The binder covers a surface of an anti-sigma factor from Lentzea where a helix lies beside several strands. Leucines and aromatic rings make much of this surface hydrophobic, while nearby loops offer polar groups.

Target sequence: MQVATPGDQSRQLEQLAAEYGRFSDLLSTPDARLLNANGPDGSTGTAVISPSRNEVLFLSRSMPAPPPDHVYQLWLVNSTGEHSAGVLTDSAPVLAGGVPEPQKVAVTVEPQGGSEKPTTTPVMVITLA

Starting minibinder, 63 residues: SVGILISVMEIMKDFSGPGAIYFKRILILIGEPRLKKRPNERLKEIVEILKEQVAEYDAEMNN

Co-folded model of the target and the binder:
């Protein structure tokens, strides 16, 4: 998270309000489930899923720095393939949706900026069913 | 459910950095109204832990 100027603070408050609503709805839904998996070097990944909302919240802890010029990228995997859910940071959650019937959450190492499809074997996999 | 919220808060108490603080603020805002509607001892404890962590971060950033 970057230090903000006054105009950026107003934009950040709008983003906070929008994310509060999405996070609140997901964490309050009766069908929410929490799943964990281990990753590299003692790291962990956690997914909170809601089938009724078709949303996944992903948190990662203690991920080692990716190789130079690379990032960790999160994927939602279903019967049609791997769908990017964004690039990870250690300090921010990822909230993703729009992938019907996801079966797995996977994390891969990708070139800086991310990839359209995974280019490496996942370093972390959470099975959602 | 309140169980999922508490579990996420428990995980987050071990996180650090500006993104973690951002999410902790969100979790506090979610937890406080729930405490007022339905008291829960663990939720109260973990909300206070997160508040202390956010306050410590804010104090360090204002020095």
């Amino acid at each position: 998270m970057q230090v903000a100027t006054p105009g950026d603070q107003s934009r950040q408050l709008e983003q906070l309000a929008a994310e509060y609503g999405r996070f609140s709805d997901l964490l309050s839904t009766p069908d929410a489930r929490l799943l964990n998996a281990n990753g590299p070097d003692g790291s962990t990944g956690t997914a909170v899923i809601s089938p009724s909302r078709n949303e996944v919240l992903f948190l990662s802890r203690s991920m080692p720095a990716p190789p130079p010029d690379h990032v960790y990228q999160l994927w939602l995997v279903n019967s049609t393939g791997e769908h990017s859910a964004g690039v990870l940071t250690d300090s921010a959650p990822v909230l993703a949706g729009g992938v019907p019937e996801p079966q797995k959450v996977a994390v891969t190492v990708e070139p800086q900026g991310g990839s359209e499809k995974p280019t490496t074997t996942p370093v972390m996999v959470i099975t959602l069913a | 459910s309140v169980g999922i919220l508490i579990s996420v808060m428990e995980i987050m108490k071990d996180f650090s950095g500006p993104g973690a603080i951002y999410f902790k603020r969100i979790l506090i805002l979610i937890g406080e109204p729930r405490l007022k509607k339905r008291p829960n001892e663990r939720l109260k404890e973990i909300v206070e832990i997160l508040k202390e962590q956010v306050a410590e971060y804010d104090a360090e950033m204002n020095n």

Each mutant is made from the best design so far, called the template, and compared with it. All structures and shifts in binding are computed predictions, unconfirmed by measurement.

## Mutant 1: position 22

The first change is Tyr22 to Arg, in the binder's second helix. The tyrosine rests against target Leu16 and Glu19 and hydrogen-bonds to the latter. After this change, the binder is predicted to lose affinity, so the template stands.

Arginine keeps the Leu16 contact and forms a salt bridge with Glu19, while binder Arg34 lets go of target Ser28. The charge pair may not repay the cost of ordering a flexible side chain.

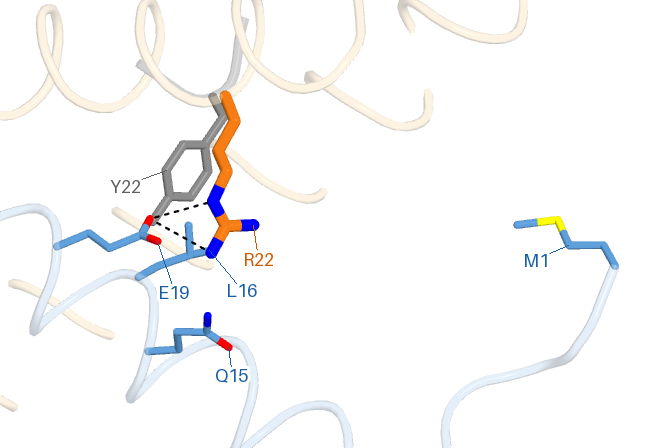
Tyr22 to Arg, with the old side chain gray, the new one orange, and target residues including Leu16 and Glu19 blue. Here and below, any dashes link polar atoms that lie close in one sampled model; a bond that most other predictions lack is treated as absent in the text.

## Mutant 2: position 33

Pro33 to Arg replaces a second-helix residue that has no lasting contact with the target. With this change, the binder's modelled hold tightens, and the mutant becomes the template.

Arginine only grazes target Tyr20, so contacts do not explain the gain. Removing proline, which lacks a backbone amide hydrogen, may help the helix.

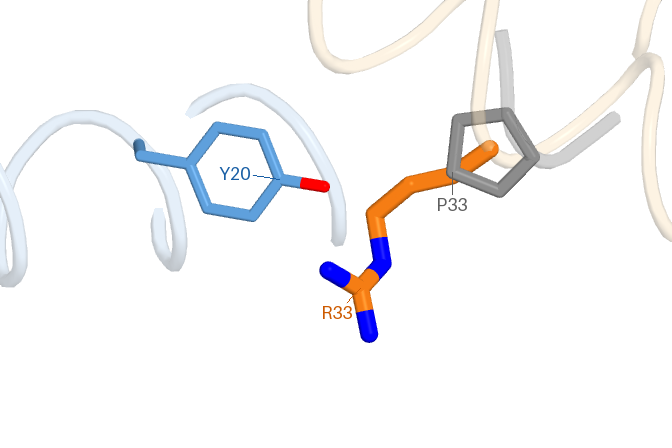
Pro33 to Arg, beside target Tyr20.

## Mutant 3: position 33

Binder Arg33 to Thr shortens the side chain that grazes target Tyr20. Against the template, the prediction is a tie on binding, and arginine stays.

Threonine makes equally little contact, suggesting that the earlier gain comes from losing proline.

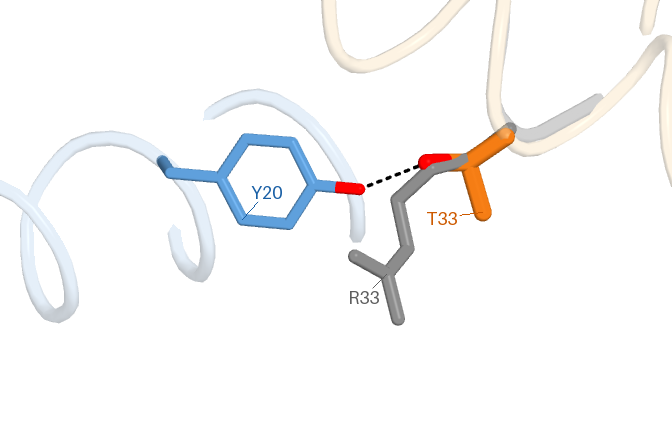
Arg33 to Thr, beside target Tyr20.

## Mutant 4: position 15

Phe15 to Glu alters a binder loop residue lying against target Leu59, Ser60, Arg61 and Ser91. The change improves predicted binding and is carried forward.

Glutamate stays against Arg61 and Ser91, and hydrogen-bonds to Ser91 and the backbone of target Ser62. Binder Val8 and Ile11 take over from Met12 at target Leu59, and binder Ala20 gains a backbone hydrogen bond with target Asp90. This polar rim probably suits a polar side chain better than an aromatic ring.

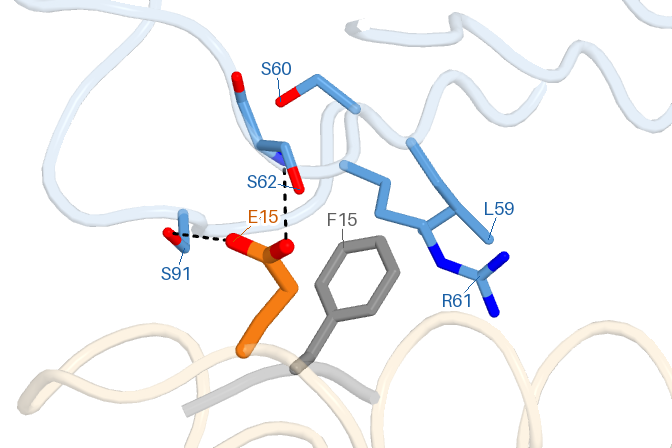
Phe15 to Glu, among target Leu59, Ser60, Arg61, Ser62 and Ser91.

## Mutant 5: position 15

Glu15 to Gln removes the charge from the residue bonded to target Ser62 and Ser91. Computed affinity stays near the template's baseline, and glutamate is retained.

Glutamine only brushes target Ser60, Arg61 and Ser91. Polarity may therefore matter more here than charge or any particular hydrogen bond.

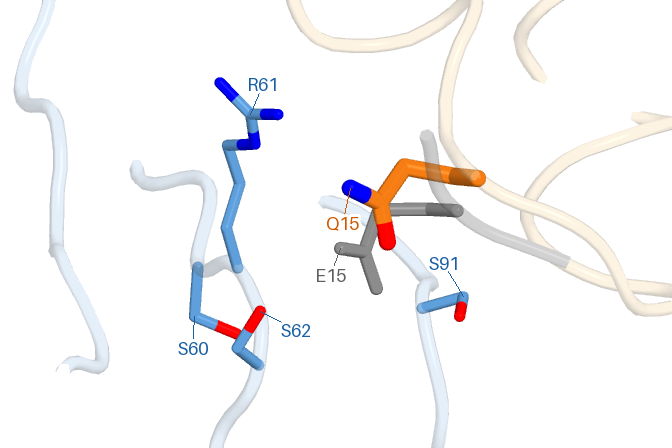
Glu15 to Gln, near target Ser60, Arg61, Ser62 and Ser91.

## Mutant 6: positions 11, 22 and 53

This mutant combines Ile11 to Val, Tyr22 to His and Gln53 to Asn. Ile11 touches target Thr46, Leu59 and Arg61, Tyr22 meets target Leu16 and Glu19, and Gln53 has no regular target partner. After these changes, the binder is expected to gain affinity, and all three enter the template.

Valine keeps Leu59 and Arg61, histidine keeps the hydrogen bond to Glu19, and asparagine stays off the interface. Binder Met12 returns to target Leu59. Smaller side chains may let the helices settle better, but no single change can be credited.

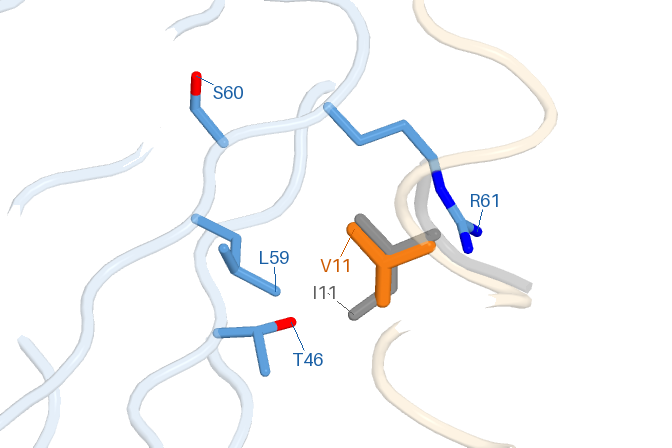
Ile11 to Val, near target Thr46, Leu59 and Arg61.

## Mutant 7: position 23

Binder Phe23 to Val replaces a ring nestled among the target's own Phe23, Leu59 and Pro93. With valine, the predicted hold loosens greatly, and the change is dropped.

Valine reaches target Phe23 and Pro93 but not Leu59, and binder Val11 loses target Leu59 and Arg61. The small side chain probably leaves a hydrophobic hollow underfilled.

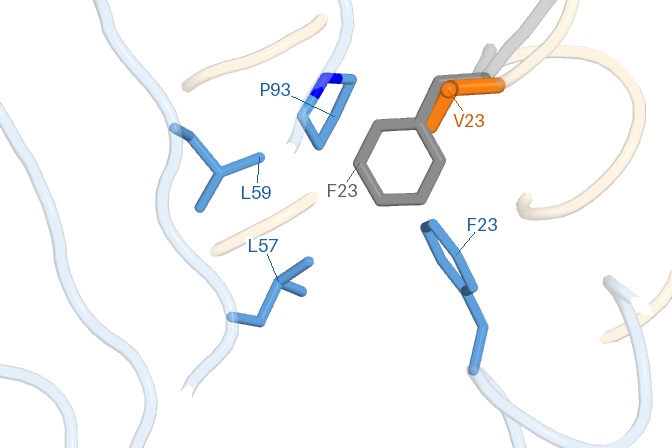
Binder Phe23 to Val, among target Phe23, Leu57, Leu59 and Pro93.

## Mutant 8: position 33

Binder Arg33 to Tyr puts a ring where arginine skims target Tyr20. Against the template, it is predicted to tie on binding and is not kept.

Tyrosine also just skims Tyr20, so this position apparently gains little from an aromatic surface.

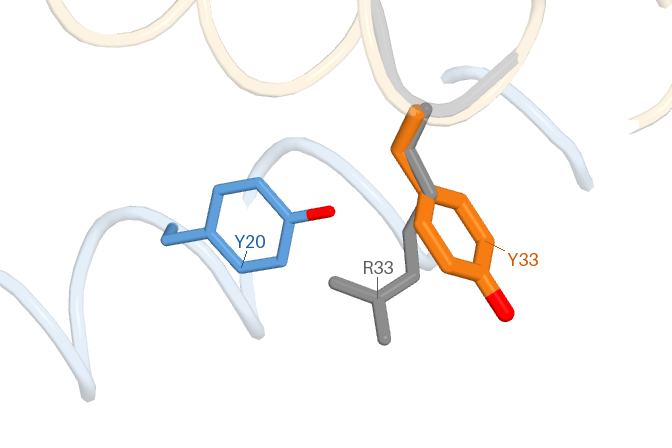
Arg33 to Tyr, beside target Tyr20.

## Mutant 9: position 30

Ile30 to Met alters a residue seated against target Tyr20, Phe23 and Ser24. The change has essentially no effect on modelled binding, and isoleucine stays.

Methionine meets the same partners, although binder Ile4 loses target Leu34. Another hydrophobic side chain of similar size seems to serve equally well.

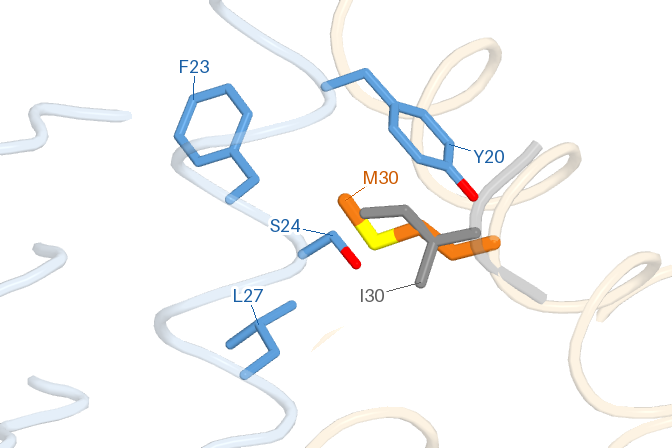
Ile30 to Met, near target Tyr20, Phe23, Ser24 and Leu27.

## Mutant 10: positions 10, 15 and 30

Here Glu10 to Lys joins Glu15 to Arg and Ile30 to Glu. The Glu10 backbone hydrogen-bonds to target Arg61, Glu15 bonds to target Ser62 and Ser91, and Ile30 lies on the target helix. With the template as baseline, computed affinity falls steeply, and the mutant is discarded.

Lys10 has no lasting contact, while Arg15 hydrogen-bonds to target Ser60 and Ser91. Glu30 bonds to target Tyr20 and Ser24 but leaves target Phe23. A charge on this hydrophobic patch may be costly, as may arginine near target Arg61, but the effects cannot be separated.

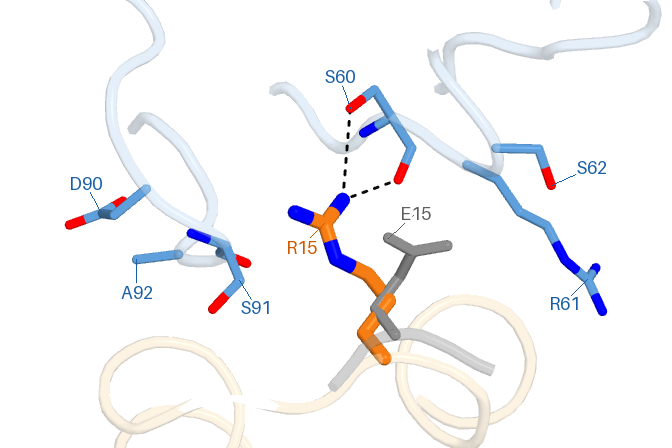
Glu15 to Arg, near target Ser60, Arg61, Ser62 and Ser91.

## Mutant 11: positions 15, 30 and 33

The binder changes are Glu15 to Ile, Ile30 to Thr and Arg33 to Lys. The old residues respectively bond to the polar rim, lie on the target helix and graze target Tyr20. After these changes, a loss in affinity is predicted, and the template stands.

Ile15 touches target Arg61 without hydrogen bonds, Thr30 scarcely reaches the helix, and Lys33 remains peripheral. Lost polarity at 15 and lost hydrophobic bulk at 30 could both contribute.

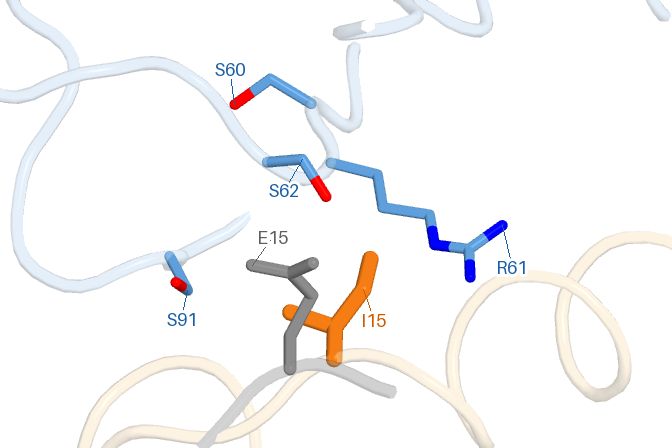
Glu15 to Ile, near target Ser60, Arg61, Ser62 and Ser91.

## Mutant 12: positions 11, 12 and 29

This mutant carries Val11 to Ala, Met12 to Lys and Leu29 to Phe. Val11 touches target Leu59 and Arg61, Met12 shares Leu59, and Leu29 leans on target Tyr20. With these changes, the modelled hold loosens sharply, and none is kept.

Alanine makes only faint contact. Lysine keeps Leu59 and bonds to the backbone of target Ser60 and Ser91, while phenylalanine stays on Tyr20. Thinner hydrophobic cover over Leu59 is a plausible cause, though the ring at 29 may share the blame.

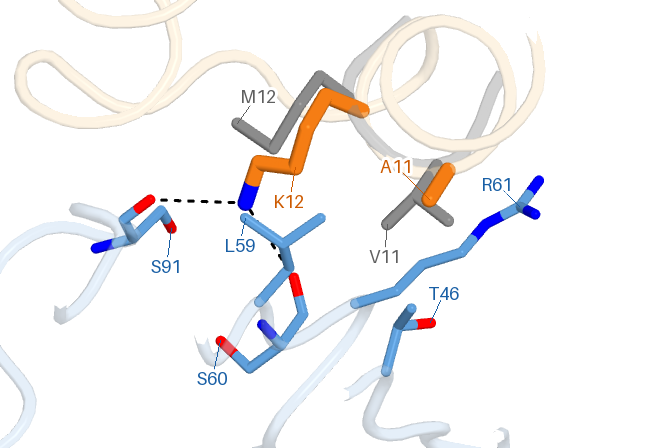
Val11 to Ala and Met12 to Lys, near target Thr46, Leu59, Ser60, Arg61 and Ser91.

## Mutant 13: position 23

Binder Phe23 to Ile places a branched side chain where the ring meets target Phe23, Leu59 and Pro93. Against the template, it is expected to lose heavily on binding, so phenylalanine stays.

Like valine, isoleucine misses Leu59 while keeping the other partners. Hydrophobicity alone appears insufficient without the ring's reach.

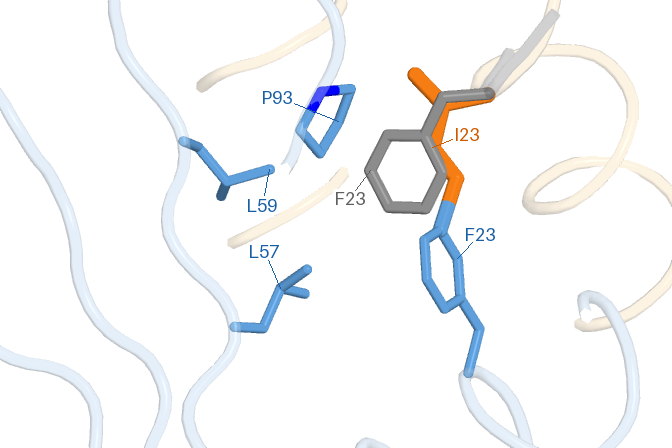
Binder Phe23 to Ile, among target Phe23, Leu57, Leu59 and Pro93.

## Mutant 14: position 29

Leu29 to Tyr enlarges a residue resting on target Tyr20. The change weakens predicted binding and is set aside.

Tyrosine still meets Tyr20, now joined by binder Arg33, while binder Val11 loses target Arg61. These contacts give no clear explanation, though the larger ring may shift how the binder sits.

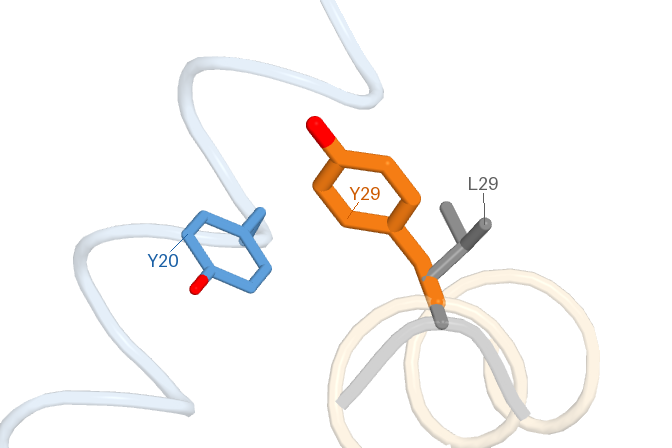
Leu29 to Tyr, beside target Tyr20.

## Mutant 15: position 10

Glu10 to Asn alters the residue whose backbone bonds to target Arg61. Predicted affinity remains about at the template's level, and glutamate stays.

Asparagine only brushes Arg61, suggesting that neither that bond nor the charge contributes much.

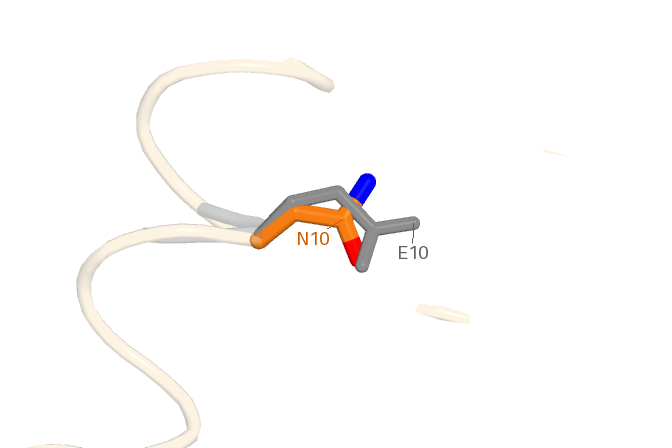
Glu10 to Asn, with no target residue near enough to be drawn.

## Mutant 16: positions 7, 23 and 33

The binder receives Ser7 to Trp, Phe23 to Met and Arg33 to Tyr. The serine and arginine lightly touch target Leu34 and Tyr20, respectively, and the phenylalanine occupies the hydrophobic hollow. After these changes, the binder shows a large computed loss in affinity, and the template stands.

Tryptophan settles on target Leu34 as binder Ile4 loses it, methionine misses target Leu59, and tyrosine remains marginal. The other replacements at 23 point to the missing ring, although tryptophan may also contribute.

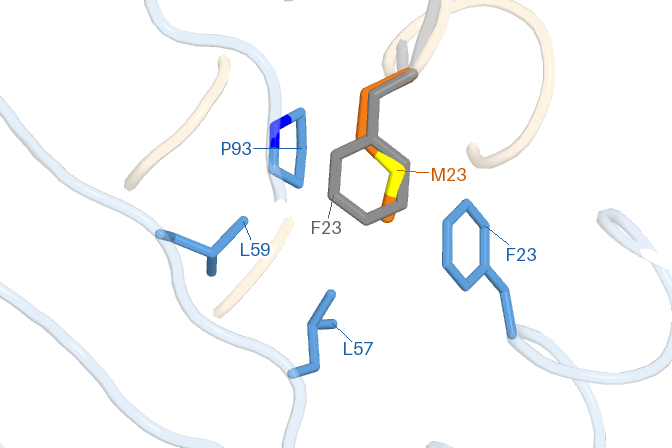
Binder Phe23 to Met, among target Phe23, Leu57, Leu59 and Pro93.

## What the target favors

The best design is mutant 6, predicted to bind far better than the start, with a confidently modelled interface. It carries Ile11 to Val, Phe15 to Glu, Tyr22 to His, Pro33 to Arg and Gln53 to Asn.

Final sequence: SVGILISVMEVMKDESGPGAIHFKRILILIGERRLKKRPNERLKEIVEILKENVAEYDAEMNN

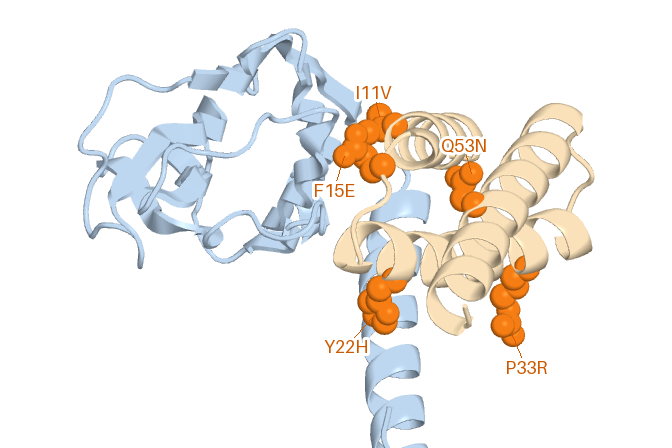
The final complex, with the target pale blue, the binder pale orange and side chains that differ from the start as orange spheres.

The predictions favor a hydrophobic center with a polar rim. Binder Phe23 reaches target Phe23, Leu59 and Pro93, while binder Val8, Val11 and Met12 also cover Leu59. Binder Ile26, Leu29 and Ile30 line the target helix, with leucine preferred to tyrosine at 29 and methionine acceptable at 30. Binder Ile4 lies on the strands, although positions 4, 8 and 26 are untested.

At the rim, the predictions favor glutamate or glutamine at binder position 15, and histidine or tyrosine at 22, facing target Glu19. Positions 10 and 33 tolerate some variety. The predictions argue against proline at 33, phenylalanine at 15, arginine at 22 and, most strongly, losing the ring at 23. Less certainly, since the evidence comes from combined changes, they also disfavor charged or undersized side chains at 11, 12 and 30, even where these bring new hydrogen bonds.